# Side-chain replacements in a minibinder against a DUF2513 domain

The target was a bacterial DUF2513 domain-containing protein.

Target sequence: MKRDLDLVRKILLAIEAMVNGRVDCDIEIPGFTKDQIGYHVFLMGQAGLLKVVDITDLDSKSPQAAPIHLTWAGHEFLDASKDEGLWSKAKSKVIKPAGGVAFDVLLEWLKAEVKQRIGL

Starting binder sequence: NEEEEIEMFLYYVALELRIIYNWAKRNLKGASPAKKKRVREKVEKQLKEIAEDIKEFEEEIERKRKAAQ

Co-folded model of the target and the binder:
């Protein structure tokens, strides 16, 4: 199954909304299981969007992580994703190439696009 | 400011330690000797990473203090 980019965005939003960026409780997102969220947090840690702790059960085949905070790159990714037109365009660019996701390429593209729109 | 940066860093360290402790406690329940060894190894690795993060944070604070001189 492909990574769910909308879930990625929702996880970043949930962490940003926590008081002073402190992760005080489990993240709950309507329509997604705890296992799906934990798997995406693990992937987001590998992609450098979040600082995470690997909480994969030693007897489990499925990776799981708990979030600590957004990285600088995670903040930039989230900020870029708040522009709905930009986000839609970015999703089509990321999904197109072989069905995979290259977060570093996506992040660089989003940063460049934001700079162009602001006139920097 | 520096005090707020230090407080937030210590908060994140405390959160990491709590998560590691809870994970270790869950994985030790009913664990074989072999699984207990794997738990110890993972905890030791995670604690070493935290120690490296603390050292890096201390160095960053010192760099900012020197830059403010």
């Amino acid at each position: 199954m492909k990574r769910d980019l909308d879930l990625v965005r929702k996880i970043l939003l949930a962490i940003e909304a926590m008081v002073n960026g402190r992760v005080d409780c489990d993240i709950e997102i309507p329509g997604f299981t705890k296992d799906q969220i934990g798997y995406h947090v693990f992937l987001m840690g590998q992609a450098g969007l979040l600082k995470v702790v690997d909480i994969t059960d030693l007897d489990s085949k499925s990776p799981q992580a708990a979030p600590i905070h957004l990285t600088w790159a995670g903040h930039e990714f989230l900020d870029a994703s708040k522009d709905e037109g930009l986000w839609s365009k970015a999703k089509s660019k990321v999904i197109k190439p072989a069905g995979g996701v290259a977060f570093d390429v996506l992040l660089e593209w989003l940063k460049a696009e934001v700079k162009q729109r602001i006139g920097l | 400011n520096e005090e707020e940066e230090i407080e937030m860093f210590l908060y994140y360290v405390a959160l990491e330690l709590r998560i590691i402790y809870n994970w270790a406690k869950r994985n030790l329940k009913g664990a074989s000797p072999a699984k207990k060894k794997r738990v110890r190894e993972k905890v030791e690795k995670q604690l070493k990473e935290i120690a490296e993060d603390i050292k890096e944070f201390e160095e960053e604070i010192e760099r900012k203090r020197k830059a403010a001189q």

All structures and binding effects described here were predicted by computation, and none was measured in a laboratory.

## Round 1: Y11F and E16L

Two replacements, Y11F and E16L, were made in the binder's first helix. Y11 had rested against target R22, while E16 had formed a salt bridge with target K51 and lain against V53 and I68.

Together they were computed to be unfavorable, and no bound arrangement could be predicted with confidence. The loss of a hydroxyl, a negative charge or both could have been responsible. The starting sequence remained the working design.

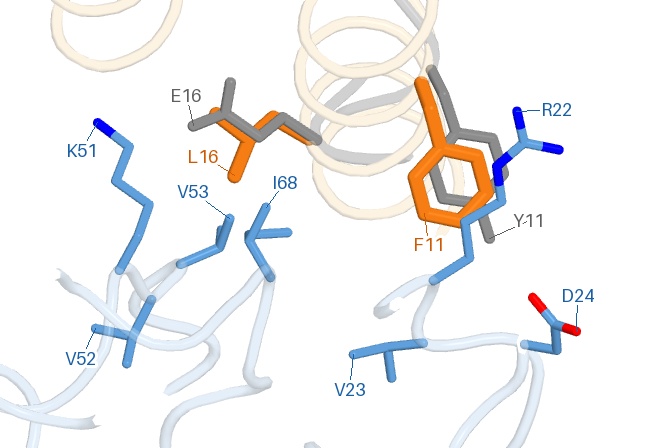
Y11F and E16L, overlaid on the earlier pose near target R22, K51, V53 and I68, with old side chains gray, new ones orange and target residues blue. Each close-up shows one of several predicted models, with close polar atoms joined by dashes; some don't hold up in repeat predictions, and the text doesn't count them.

## Round 2: Y11A

Y11A, made alone, reduced the tyrosine beside target R22 to a methyl group.

This was computed to be unfavorable and was discarded. The variant had no reliable placement on the target. Alanine probably could not reach R22, and it offered neither a ring nor a polar group.

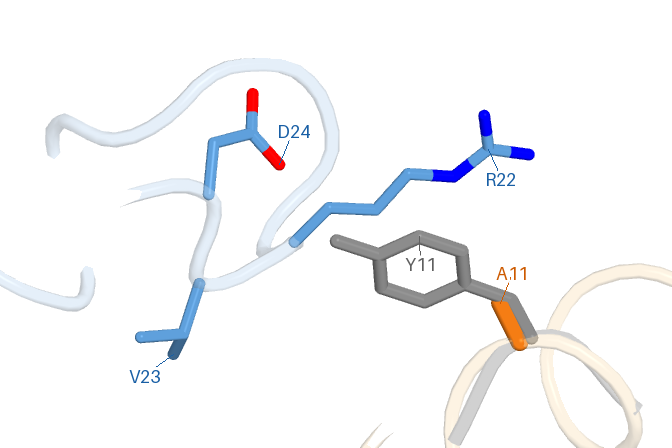
Y11A, overlaid on the earlier pose beside target R22, V23 and D24.

## Round 3: Y12L

Binder Y12, in the first helix, lay against I68 and H69 on a target strand. Y12L exchanged its ring for a branched aliphatic chain.

The exchange was computed to be unfavorable, so Y12 stayed. The predicted complex was too uncertain to show new contacts, but leucine may have been too short to cover both target residues.

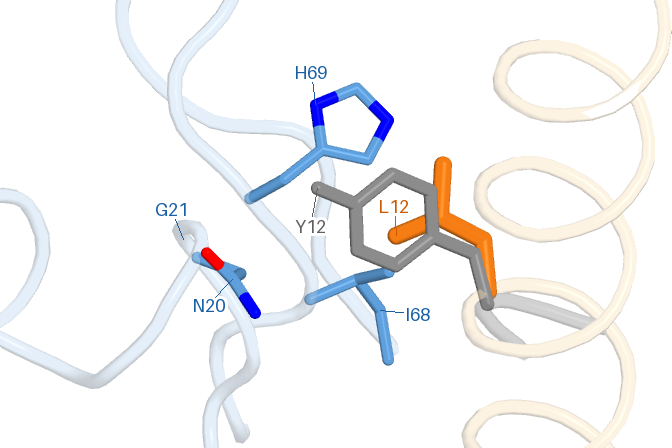
Y12L, overlaid on the earlier pose near target I68 and H69.

## Round 4: R26Y

Farther along the first helix, R26 donated a hydrogen bond to the backbone of target I55. R26Y put tyrosine there.

Computed to be unfavorable, the replacement was dropped. No dependable binding mode emerged. Arginine carries several donors on a flexible, positively charged chain, which probably suited this acidic target loop better than a stiff, neutral ring.

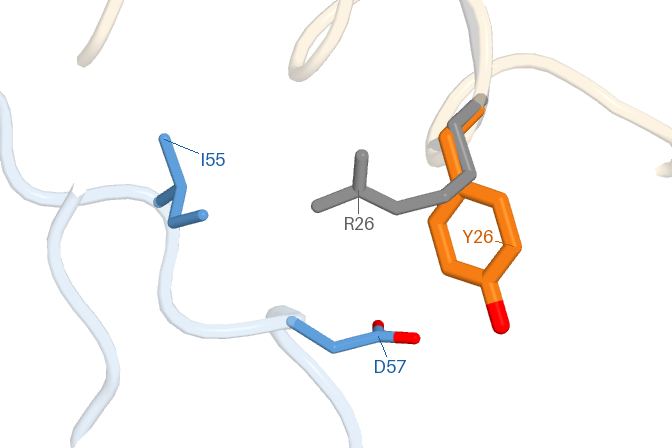
R26Y, overlaid on the earlier pose beside target I55 and D57.

## Round 5: L15Y

L15Y enlarged a first-helix residue that had made a nonpolar contact with target I68.

Its effect was computed to be neutral, and the working design kept leucine. Y15 lay against target V23 and D24 instead of I68. Binder Y12 gained contact with target R22 but lost H69, while binder R26 and K35 settled against target D57 and D59, respectively. Gains and losses apparently balanced.

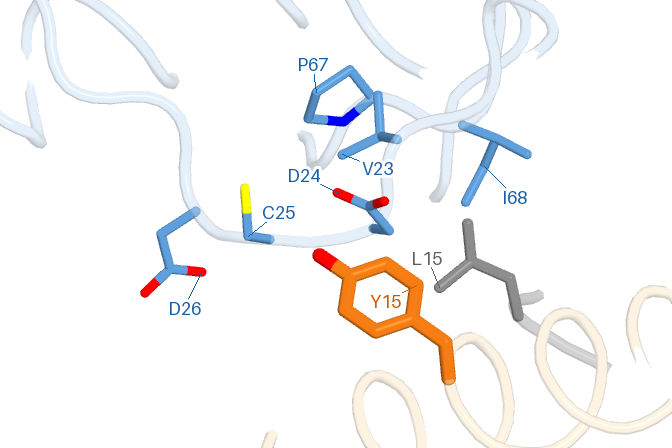
L15Y among target V23, D24, P67 and I68.

## Round 6: K35T

In the binder's second helix, K35 lay along target L58 and formed a salt bridge with D59. K35T made it short and uncharged.

The result was computed to be unfavorable, and lysine was retained. The binder's position became uncertain. Lysine had offered a hydrocarbon stem to the leucine and a charged tip to the aspartate, and threonine presumably could not fill both roles.

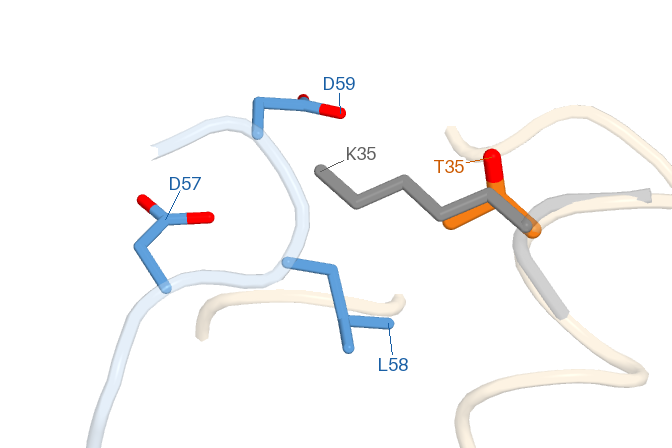
K35T, overlaid on the earlier pose near target D57, L58 and D59.

## Round 7: R26W

R26W introduced tryptophan in place of the binder arginine that hydrogen-bonded to the backbone of target I55.

This too was computed to be unfavorable and was set aside. The complex could not be modelled reliably. Both aromatic residues had a hydrogen-bond donor, so the position seemed to need arginine's reach, flexibility or charge as well.

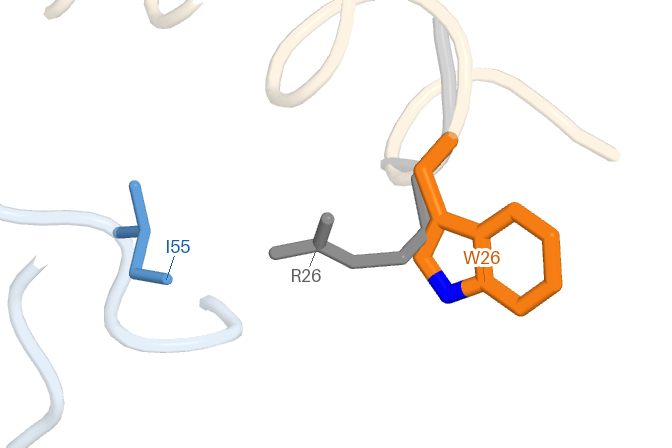
R26W, overlaid on the earlier pose next to target I55.

## Round 8: E16Q

Binder E16 paired with target K51 and touched V53 and I68. E16Q preserved its approximate shape while removing its charge.

Even this conservative replacement was computed to be unfavorable, so glutamate remained. With no trustworthy complex to inspect, the likeliest explanation was loss of the salt bridge. That loss may also have contributed in round 1.

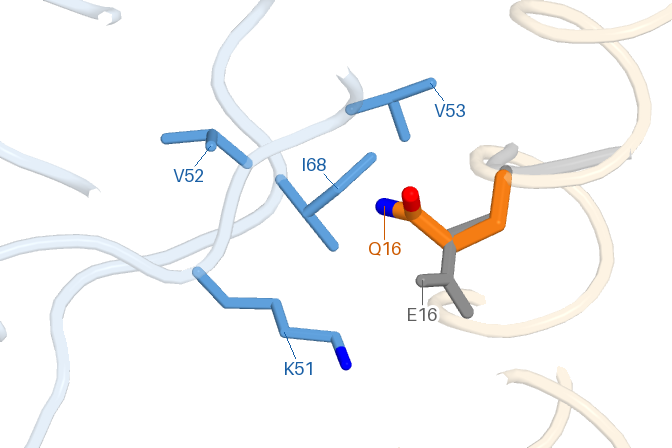
E16Q, overlaid on the earlier pose near target K51, V53 and I68.

## Round 9: I50V

I50V removed one carbon from a second-helix residue that had no persistent contact with the target.

The replacement was computed to be favorable and entered the working design. V50 likewise stayed clear of the target, but binder K42 gained a hydrogen bond to the backbone of target T56. A small adjustment within the binder might have repositioned K42, although the contacts did not establish a cause.

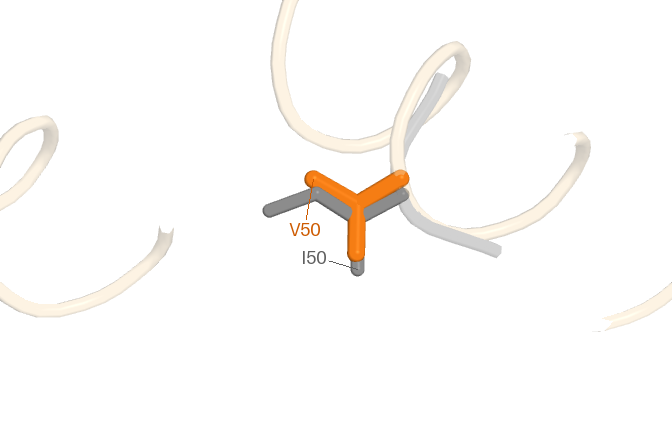
I50V, with no target residue close enough to be drawn.

## Round 10: K35I

K35I placed isoleucine where the binder's lysine had met target L58 and D59.

It was computed to be strongly unfavorable and was not kept. No convincing bound arrangement was found. Isoleucine might have suited L58, but like threonine it could not pair with D59. Both residues also branch near the backbone, which tends to weaken a helix.

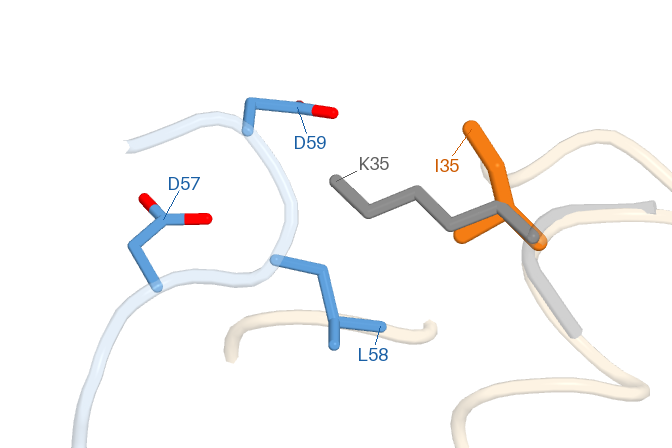
K35I, overlaid on the earlier pose near target D57, L58 and D59.

## Round 11: E7R and K35M

E7R reversed the charge of a first-helix residue with no lasting target contact. K35M accompanied it, replacing the binder's partner for target L58 and D59.

The pair was computed to be highly unfavorable, and neither was carried forward. Where the variant would sit was unclear. Methionine is long and unbranched but uncharged, so the result was consistent with a need for the D59 salt bridge. However, R7 might also have repelled target R22, and the two effects could not be separated.

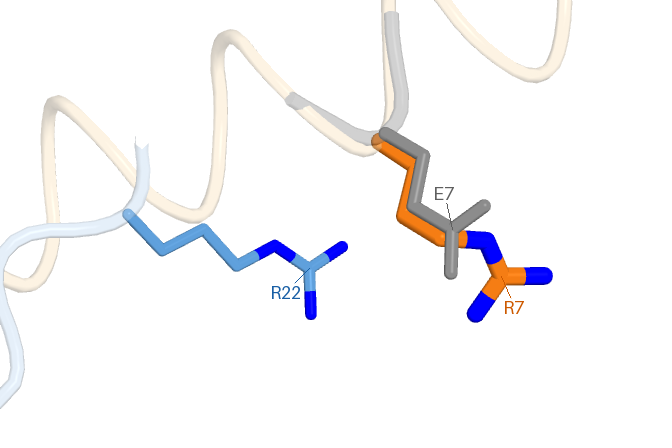
E7R, overlaid on the earlier pose near target R22.

## Round 12: M8N

Near the start of the first helix, M8 only grazed target N20. M8N substituted a shorter, polar side chain.

This replacement was computed to be favorable, and it joined I50V in the working design. N8 formed a hydrogen bond with target R22. An amide oxygen is a good acceptor for arginine, and the gain plausibly came from trading a marginal contact for a specific one.

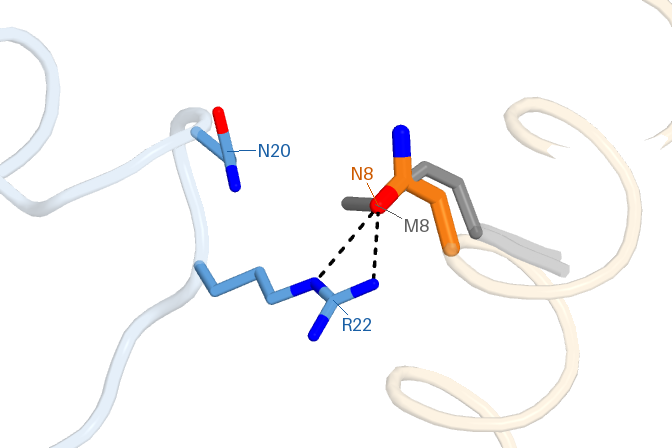
M8N beside target N20 and R22.

## Round 13: R38A

In the working design, R38 of the second helix lay against target L58 and hydrogen-bonded to its backbone. R38A removed most of that side chain.

The truncation was computed to be strongly unfavorable, so arginine stayed. A38 scarcely reached L58. Binder N27 gained a hydrogen bond to target D57, but this apparently could not make up for losing both of arginine's interactions.

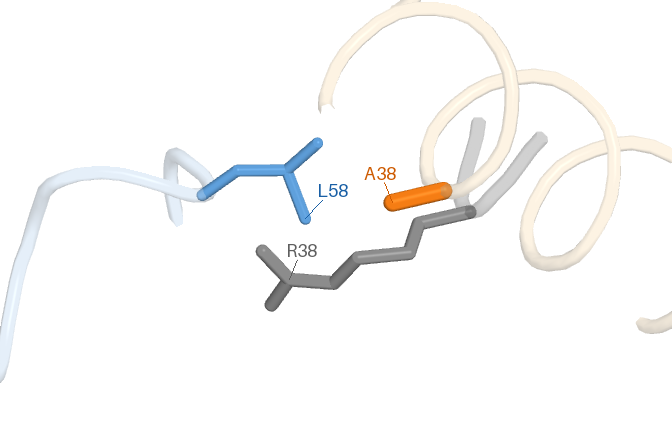
R38A next to target L58.

## Round 14: Y11F

By this stage, binder Y11 both rested against target R22 and hydrogen-bonded to the backbone of V23. Y11F, now made alone, removed only its hydroxyl.

That small deletion was computed to be highly unfavorable and was rejected. The binder could no longer be placed with confidence. Since the ring remained, the result pointed to the hydroxyl, most likely through its bond to V23.

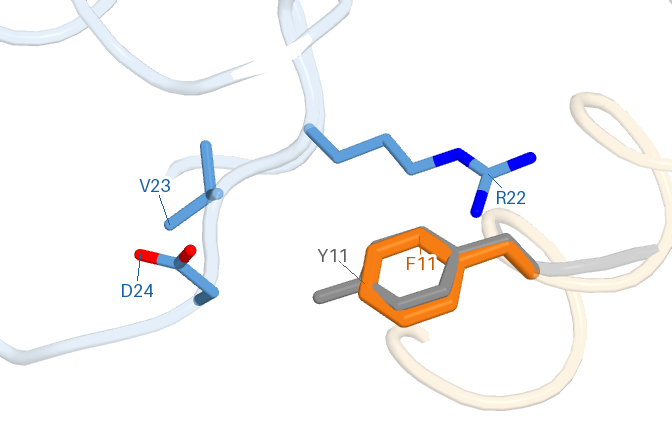
Y11F, overlaid on the earlier pose beside target R22, V23 and D24.

## Round 15: Y11Q

Y11Q put a flexible amide in place of the binder tyrosine that engaged target R22 and the V23 backbone.

Glutamine was computed to be unfavorable, and Y11 was kept. Q11 lay against R22 and hydrogen-bonded to it, but the bond to V23 was absent. Taken with alanine and phenylalanine, this suggested that the site needed a polar group held where tyrosine's ring held it.

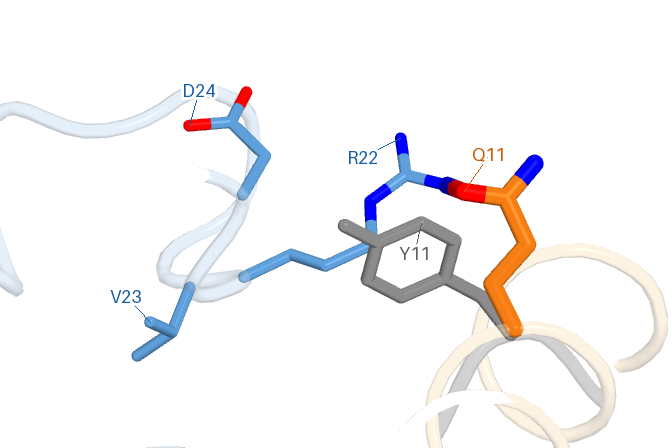
Y11Q beside target R22, V23 and D24.

## Round 16: L15A

Binder L15 now touched both target V23 and I68. L15A cut it back to a methyl group.

The replacement was computed to be essentially neutral and was not adopted. A15 retained only a faint contact with I68. Because both tyrosine and alanine were tolerated, leucine's contacts probably contributed little, despite their place within the interface.

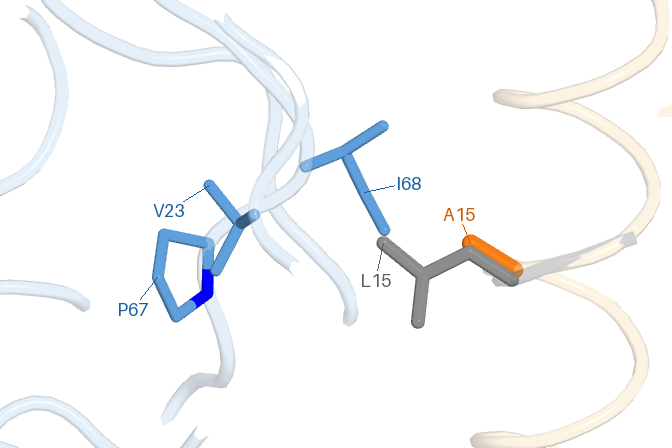
L15A near target V23, P67 and I68.

## Round 17: E7D

E7D shortened an acidic binder residue that had only brushed target R22.

Its effect was computed to be neutral, leaving the working design unchanged. D7 did form a salt bridge with R22. An exposed ion pair competes with water, and aspartate favors helices less than glutamate, either of which might have offset the new contact.

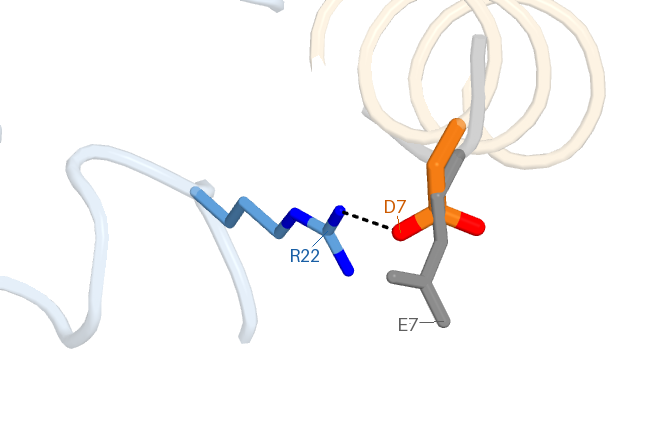
E7D next to target R22.

## Round 18: L15F and V39N

L15F placed a ring where the binder's leucine had met target V23 and I68. In the second helix, V39N made polar a residue that had rested against target L58.

The combination was computed to be strongly unfavorable, and both replacements were discarded. No reliable complex was predicted. The earlier tolerance of tyrosine at position 15 cast suspicion on N39, whose amide might have suited L58 poorly, but neither replacement was tested alone.

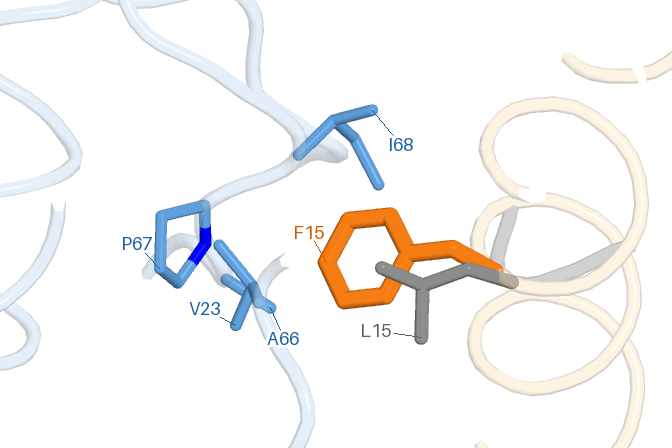
L15F, overlaid on the earlier pose near target V23, A66, P67 and I68.

## Round 19: R18K and V39A

R18K conserved the charge of a first-helix residue that made no regular target contact. V39A trimmed the binder valine lying against target L58.

Together these were computed to be favorable, and both entered the working design. K18 remained away from the target and A39 only skimmed L58, while binder N27 gained a close contact with L58. Alanine may have stabilized the helix or let the target loop settle differently, but the gain could not be assigned to either replacement.

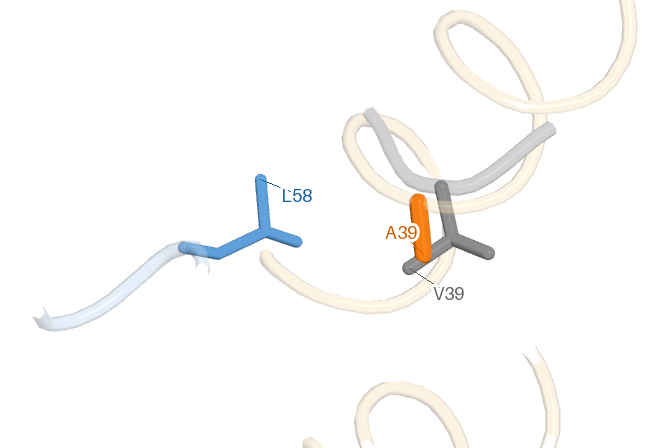
V39A next to target L58.

## The resulting design

The best design carried M8N, R18K, V39A and I50V. Its binding was computed to be far more favorable than that of the starting sequence, and its interface was predicted with confidence.

Final binder sequence: NEEEEIENFLYYVALELKIIYNWAKRNLKGASPAKKKRAREKVEKQLKEVAEDIKEFEEEIERKRKAAQ

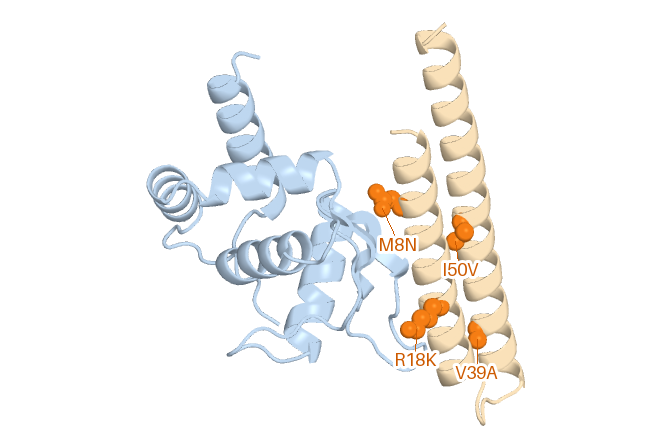
The final complex, with the target pale blue, the binder pale orange and side chains that differ from the start as orange spheres.

## What the predictions favored

At the target loop containing R22 and V23, the predictions favored tyrosine at binder position 11, with both ring and hydroxyl, and asparagine at position 8 as a hydrogen-bond partner for R22. On the target strands, they favored tyrosine over leucine at binder position 12, against I68 and H69, and a negative charge at position 16, opposite K51.

The target loop from I55 to D59 called for long, positively charged side chains that could also meet its backbone or L58: binder R26, K35 and R38. Binder I19, W23, N27, K42, Q46 and D53 supplied further contacts with this loop and the strands, but were never varied.

Binder position 15 tolerated small and large residues, and position 7 accepted either acid. Smaller side chains were favored at position 50 and, in combination with K18, at position 39. The replacements to avoid, according to the predictions, were those that removed the Y11 hydroxyl, neutralized E16 or K35, shortened Y12 or R38, or put an aromatic ring in place of R26.